Tuning a minibinder against shikimate kinase

The binder covers a largely nonpolar surface of shikimate kinase from Bacillota, where helices and an adjoining loop present methionine, proline, valine and phenylalanine side chains, bordered by arginines. The 75-residue minibinder meets it mainly through its second helix, with help from the first.

Target sequence: MVIGIFGESCTGKSTLAEKISSKLPCEVFSGKDYLRLAKNENIAKSLFQKKLTAAVNEGNIIYVIAEPEHLPLLPVGALRILVTADLELIKSRFTQRMRGNLPTPVAMMLEKRHGCFDSHPYDIHVISEESDLDEICAQILNKQTQSPIA

Starting binder: NEFVEIVRFYRKFFKKALEEKDKEMLKASVDIFEYYAEYFEMLLEKNPDNKELKEMFEEAKKNYDILIKKLKASN

Backbone model:
């Protein structure tokens, strides 16, 4: 099974990925981790796409995506999970990461990017601090035990 | 002016990021400095003849590359 977890920074994608991987043996990739597969970026990307395509039918891979440009790497048959949060929650989490300071240029770029994933297709929508992650993990595990017939 | 204060804070913050020894804090700093490079690029696109903005964008790209190299070396 391939699980694509995509959304903006500080929405909780990594938390969801860790929760799934604690219950399902899987490889976890994020962002440009695929560059470790080869020196040439185009070759590394191609190798990663082949790895993901093979994993649709055999094995388990989580791919955590924070940039829309990486969404085309997800194969047909991947489970697509959108993670969202309110802009104020994203800013609050980023402020905590910055030890109480969110520079104006950073805040402007966070605002500009907000919603950049919302128009992309998904199978499951996780809303940070609203969704029950235990229930979401149960949904995913049930899809793993069901034959890929649907 | 506001731009002068942004540049002053940016440069102070970059110096702190260069001294960072915690790998997770360094990763967080790399993300922030990518946002700064995009910010200066956006300003330059609106005012392409502004020499100060051009210099800041080139500085931001160089500083981001320095932090990327530092992060790779710590791995």
């Amino acid at each position: 099974m391939v699980i694509g977890i995509f959304g903006e920074s500080c929405t909780g994608k990594s938390t969801l990925a860790e929760k799934i991987s604690s219950k399902l043996p899987c490889e976890v990739f994020s962002g440009k981790d695929y560059l470790r597969l080869a020196k040439n970026e185009n070759i590394a990307k191609s190798l990663f796409q082949k790895k993901l395509t093979a994993a649709v039918n055999e094995g388990n891979i989580i791919y955590v995506i924070a940039e829309p440009e990486h969404l085309p790497l997800l194969p047909v048959g991947a489970l697509r999970i959108l993670v969202t949060a309110d802009l104020e929650l994203i800013k609050s989490r980023f402020t905590q990461r910055m030890r109480g300071n969110l520079p104006t240029p950073v805040a402007m770029m966070l605002e500009k990017r907000h919603g950049c994933f919302d128009s992309h297709p998904y199978d499951i929508h996780v809303i940070s601090e609203e969704s029950d992650l235990d229930e979401i993990c149960a949904q995913i595990l049930n899809k793993q035990t069901q034959s890929p017939i649907a | 002016n506001e731009f002068v204060e942004i540049v002053r804070f940016y440069r102070k913050f970059f110096k702190k990021a260069l001294e960072e020894k915690d790998k997770e804090m360094l990763k967080a700093s790399v993300d922030i400095f990518e946002y700064y490079a995009e910010y200066f690029e956006m300003l330059l696109e609106k005012n392409p003849d502004n020499k100060e903005l051009k210099e800041m964008f080139e500085e931001a790209k160089k500083n981001y590359d320095i932090l990327i190299k530092k992060l790779k070396a710590s791995n």

All structures and outcomes here are computed, and none has been measured in a lab. Each variant is made from the working design, the best so far, and compared with it.

The binder is first altered by E38W+Y39I on helix 2, where E38 forms a salt bridge with target R113 and Y39 lies against target P105, M108 and M109. Its predicted grip is greatly loosened. No reliable bound arrangement emerges, so the cost could come from the lost charge pair, the lost ring or both.

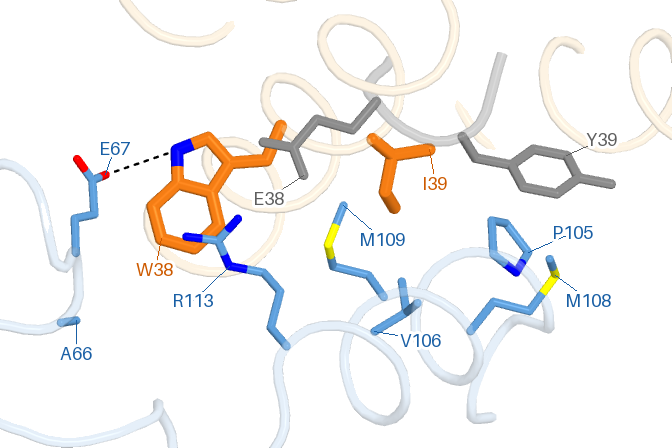
Y39I and E38W near target P105, M108, M109 and R113, with old side chains gray, new ones orange and target residues blue. Only one of the repeated predictions is pictured each time, with dashes for its possible hydrogen bonds; the description keeps to bonds found in a majority of the models.

F9R+D31S replaces a helix 1 ring touching target P103 and a helix 2 acid paired with target R97. With both in place, the target is predicted to be engaged about as well as by the working design, which is retained. Neither new residue makes a lasting contact. Binder F13 shifts from target M98 to P103, perhaps covering for the missing ring.

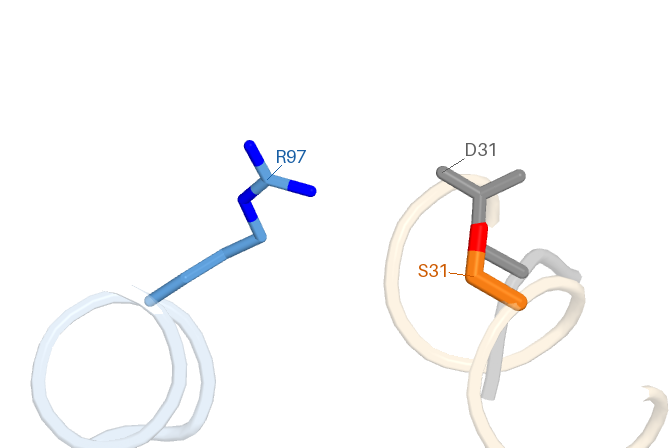
D31S beside target R97.

Y35F+M42Q changes helix 2, where Y35 nestles among target F94, V106, M109, L110 and R113, and M42 grazes target M108 and K112. For this binder, the pair severely hinders predicted binding. The binder cannot be placed with confidence. The tyrosine hydroxyl may matter, but its effect cannot be separated from that of M42Q.

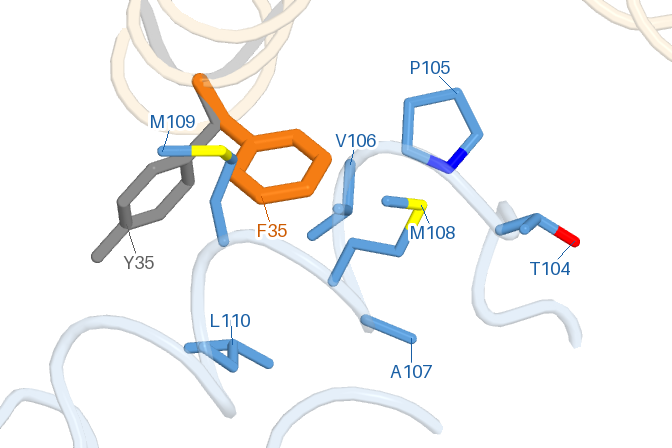
Y35F, laid onto the earlier design's pose, near target V106, M109 and L110.

Y36R+M42Q combines the same mutation at the interface's edge with the loss of a helix 2 ring resting on target P103, P105 and V106. Here is what the pair does: it sharply lowers predicted affinity. The bound position is again uncertain, and a charged arginine plausibly suits this nonpolar patch poorly.

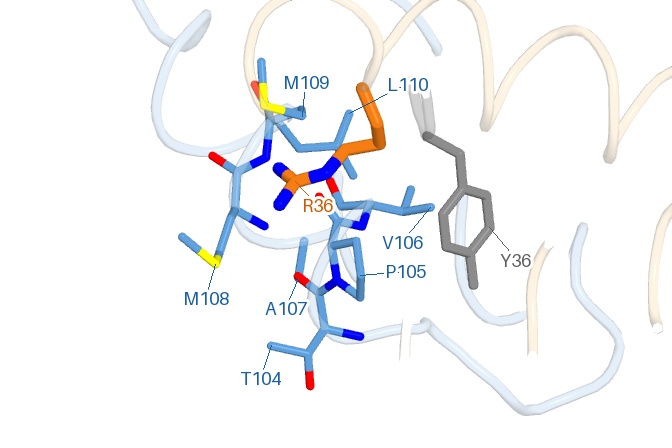
Y36R, laid onto the earlier design's pose, near target P105 and V106.

Y36N alone takes that ring away from target P103, P105 and V106. If the binder undergoes this mutation, its complex is expected to form far less readily. There is no dependable structure to inspect, but both polar replacements fit the idea that the target's prolines need a broad aromatic face against them.

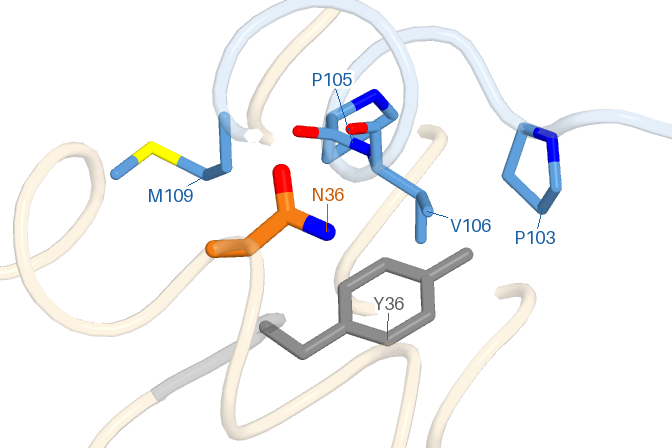
Y36N, laid onto the earlier design's pose, near target P103, P105 and V106.

The binder is next altered by M42I, at the methionine that brushes target M108 and K112. Its modelled grip is loosened. No clear binding geometry results, and such light original contacts do not explain the loss.

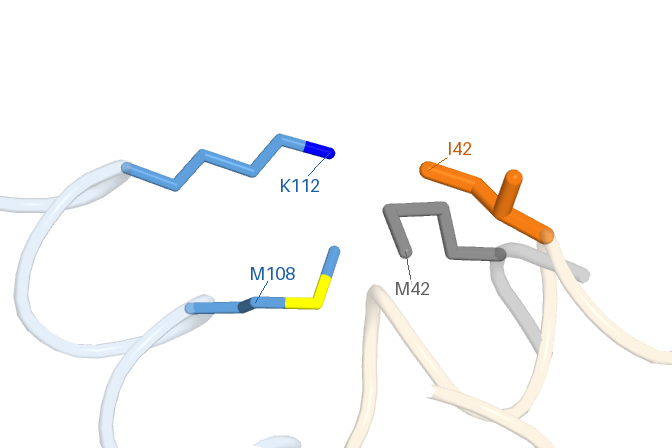
M42I, laid onto the earlier design's pose, beside target M108 and K112.

I6Y enlarges a helix 1 residue that touches target P105. With it in place, the target is predicted to be engaged far worse than by the working design. The binder's placement is unresolved, though tyrosine may simply be too bulky for the space.

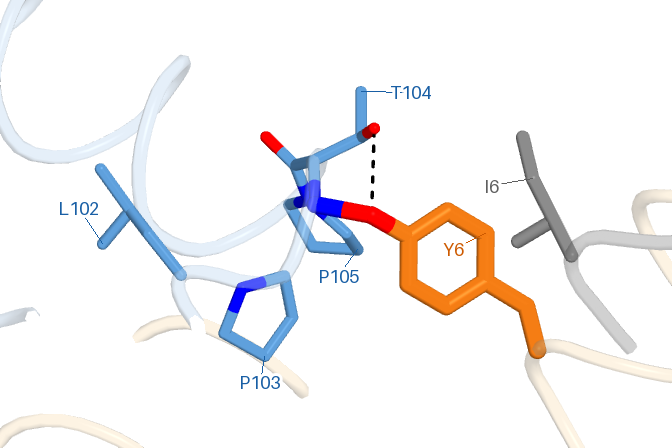
I6Y near target P103 and P105.

K72L changes a helix 3 lysine that has no stable contact with the target. For this binder, it helps predicted binding, and the variant becomes the working design. L72 settles against target L35 and R36, probably adding nonpolar contact while removing a positive charge near the arginine.

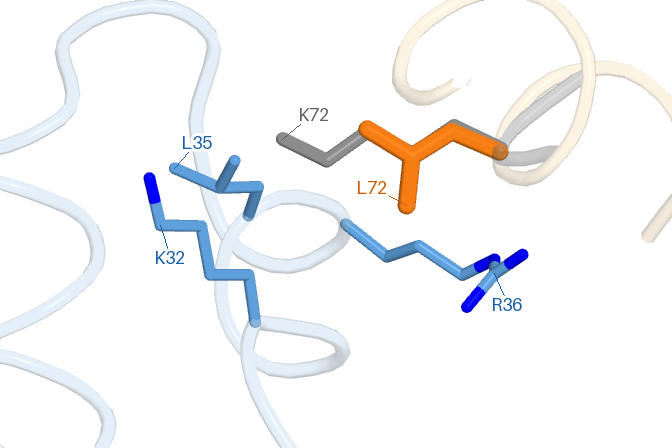
K72L near target K32, L35 and R36, with the old binder laid onto the new pose.

F9Y+E34K alters the ring on target P103 and a helix 2 glutamate lying against the similarly charged target E67. Together they raise predicted affinity, and both are carried forward. Y9 keeps the proline contact and adds a hydrogen bond to target N101, while K34 rests against E67, although binder Y35 loses touch with target R113. The new bond and relief of charge repulsion could each contribute.

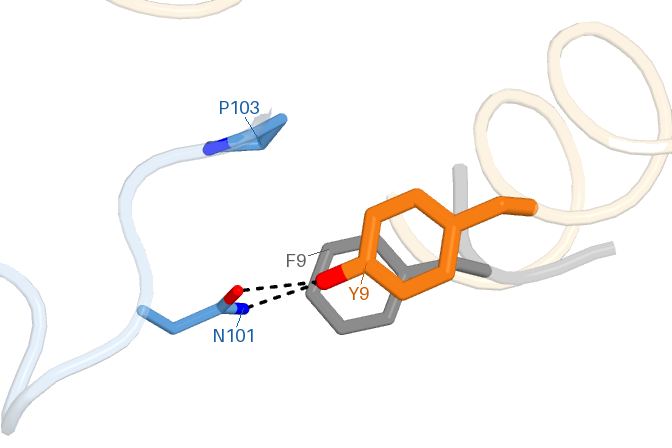
F9Y beside target N101 and P103.

D22E+Y39V lengthens a loop acid paired with target R99 and shrinks the residue covering target P105, M108 and M109. After these mutations, the complex is expected to form far less readily. E22 preserves the salt bridge, but V39 misses M108 and binder Y9 loses its bond to target N101. Binder E38 gains contact with M109. The missing ring seems the likelier cause, though it is not tested alone.

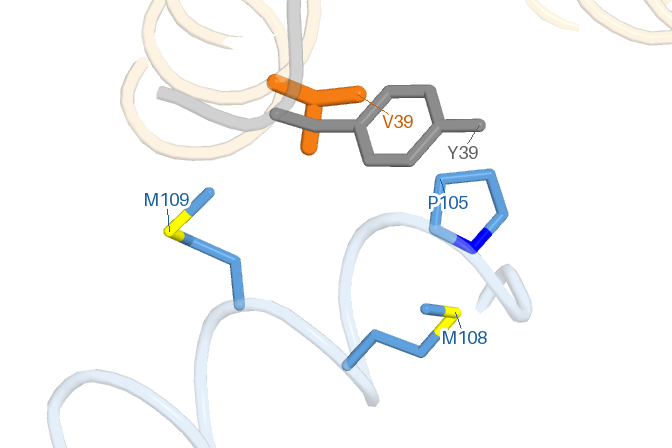
Y39V beside target P105, M108 and M109.

The binder is altered by I32L+Y39S, changing that same tyrosine and a helix 2 isoleucine seated on target F94, M98 and V106. Its predicted grip is weakened. L32 additionally reaches target P103, whereas S39 gives up target M108, and several neighboring contacts rearrange. As with valine, a short side chain probably leaves this patch poorly covered.

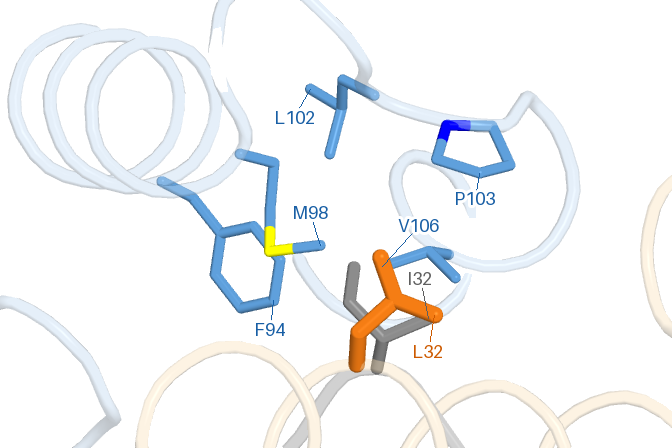
I32L among target F94, M98, P103 and V106.

L72K restores lysine where leucine now touches target L35. With it in place, the modelled target is engaged less well than by the working design. K72 forms a salt bridge with target D33, but an exposed charge pair apparently offers less than leucine's nonpolar contact. L72 stays.

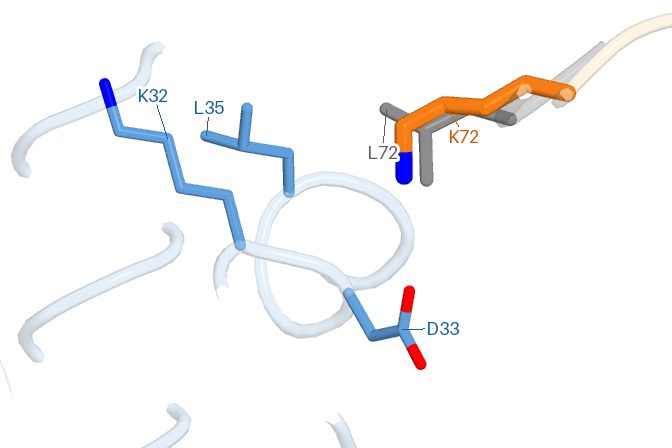
L72K near target D33 and L35.

I32L+E38Q changes the isoleucine on target F94, M98 and V106 and the glutamate paired with target R113. For this binder, the combination helps predicted binding and joins the working design. L32 again reaches target P103, and Q38 lies along R113 and hydrogen-bonds to it. Binder Y35 gains contact with target S9, as does binder L72 with target R36. Better fit may be responsible, though neither mutation is isolated. The result also points to Y39S as the liability in the earlier pairing with leucine.

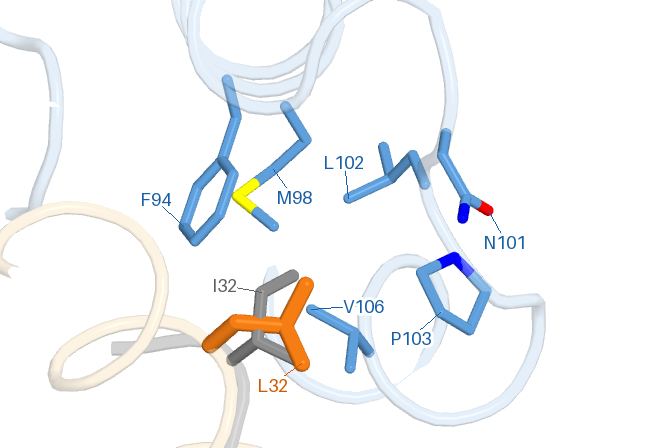
I32L with target F94, M98, N101, P103 and V106.

F13G removes a helix 1 side chain touching target M98 and P103. Here is what it does: it leaves predicted affinity about the same, and it is not kept. G13 makes no persistent contact, and binder D31 loses touch with target F94. The ring appears dispensable, perhaps because binder L32 also covers M98 and P103.

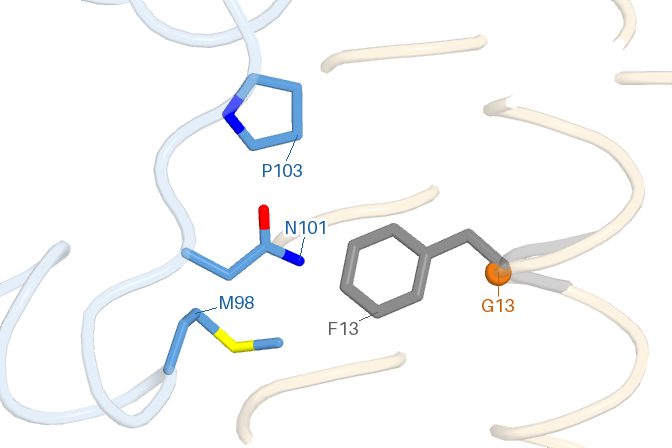
F13G near target M98 and P103.

D31K reverses the charge of a residue that hydrogen-bonds to target S9, touches target F94 and pairs with target R97. If the binder undergoes this mutation, its complex is expected to form less readily. K31 only skims the target and binder Y35 loses its hold on S9, although binder K34 gains a salt bridge with target E69. Since serine was tolerated in an earlier pair, lysine's length or its positive charge near R97 may matter more than the missing acid.

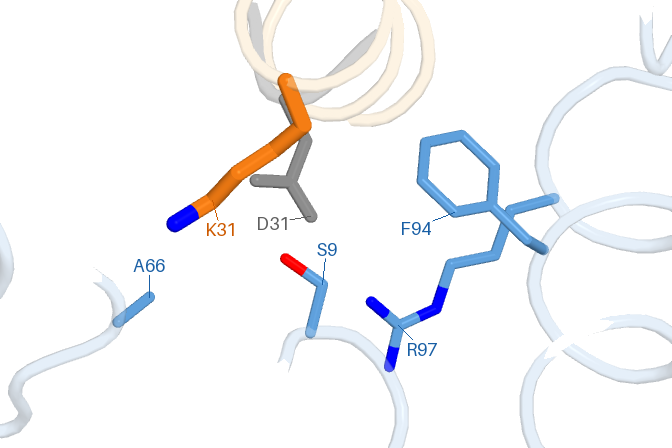
D31K among target S9, A66, F94 and R97.

The binder is altered by I6L, at its contact with target P105. Its predicted grip stays much as it was, and the working design keeps isoleucine. L6 touches the same proline, suggesting that a similarly sized aliphatic group fits where tyrosine does not.

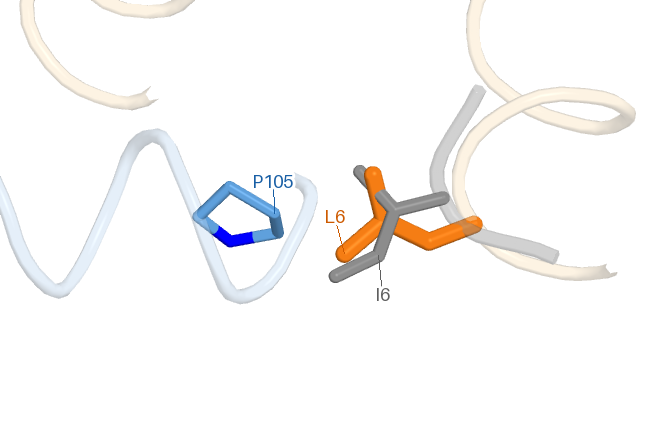
I6L beside target P105.

F13R+S29I replaces the ring on target M98 and P103 and a helix 2 serine just within reach of M98. With both in place, the target is predicted to be engaged worse than by the working design. R13 hydrogen-bonds to the backbone of M98, and binder I29, Y10 and A28 gather against that methionine. Meanwhile, binder I6 and Y9 lose their proline contacts, and binder D31 loses its salt bridge to target R97. As glycine was tolerated at position 13, a shifted interface is a likelier cause than the missing ring.

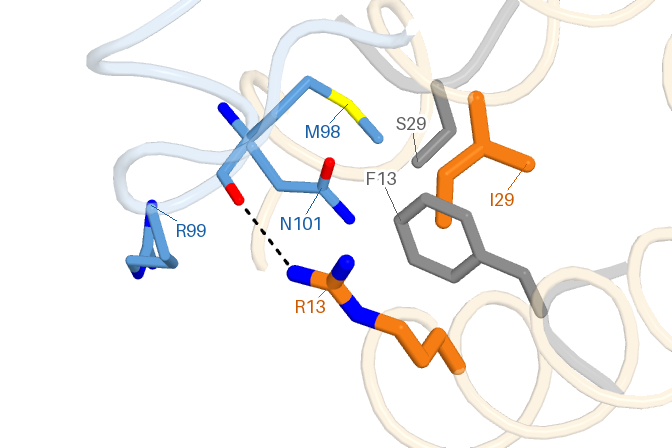
F13R and S29I near target M98, R99 and N101, with the old binder laid onto the new pose.

L32M changes the leucine set among target F94, M98, P103 and V106. For this binder, it is roughly neutral for predicted binding and is not adopted. M32 retains those contacts except V106, and binder D31 loses its hydrogen bond to target S9. The site seems to accept nonpolar side chains of differing shape.

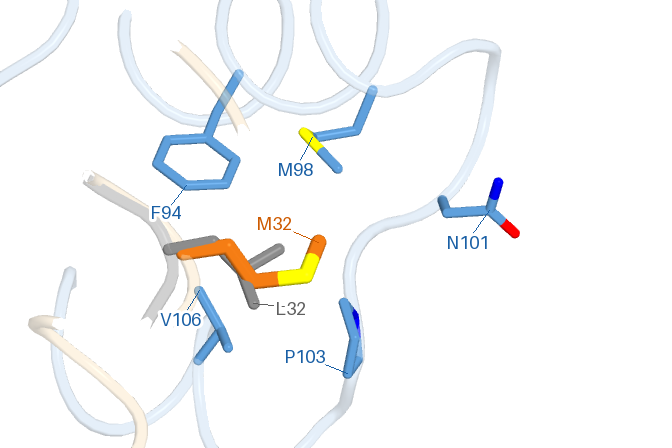
L32M among target F94, M98, P103 and V106.

The best design overall carries F9Y+L72's parent mutation K72L together with I32L+E34K+E38Q, and its predicted binding is far better than that of the start, with a confidently modelled interface.

Final binder: NEFVEIVRYYRKFFKKALEEKDKEMLKASVDLFKYYAQYFEMLLEKNPDNKELKEMFEEAKKNYDILIKKLLASN

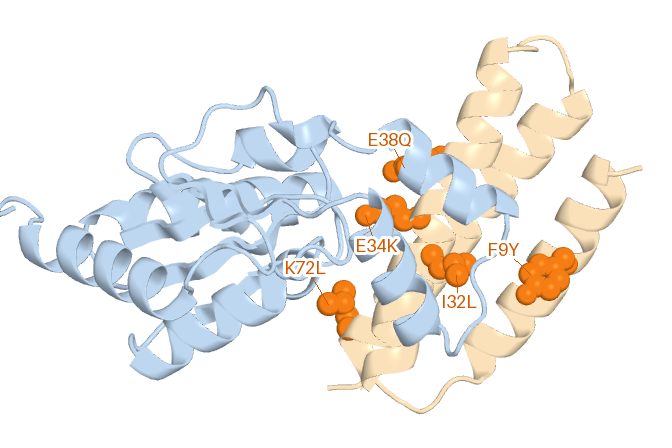
The final complex, with the target pale blue, the binder pale orange and side chains that differ from the start as orange spheres.

The predictions favor an aromatic core on binder helix 2: Y35 among target F94, V106, M109 and L110, with a hydrogen bond to target S9; Y36 against target P103 and P105; and Y39 across target P105, M108 and M109. Every variant replacing one of these tyrosines fares worse, although only Y36 is changed alone. Binder position 32 suits leucine or methionine, position 6 isoleucine or leucine, and position 72 a leucine that reaches target L35 and R36.

Around that core, the favored combination has binder Y9 bonding to target N101, binder K34 pairing with target E67, binder Q38 lying along target R113 and binder D31 facing target R97. Binder position 13 can do without its ring, while position 42 is best left as methionine. The predictions argue against shrinking the central tyrosines, putting a bulky ring at position 6 or lysine at position 31, and trading established nonpolar contacts for a new salt bridge or hydrogen bond.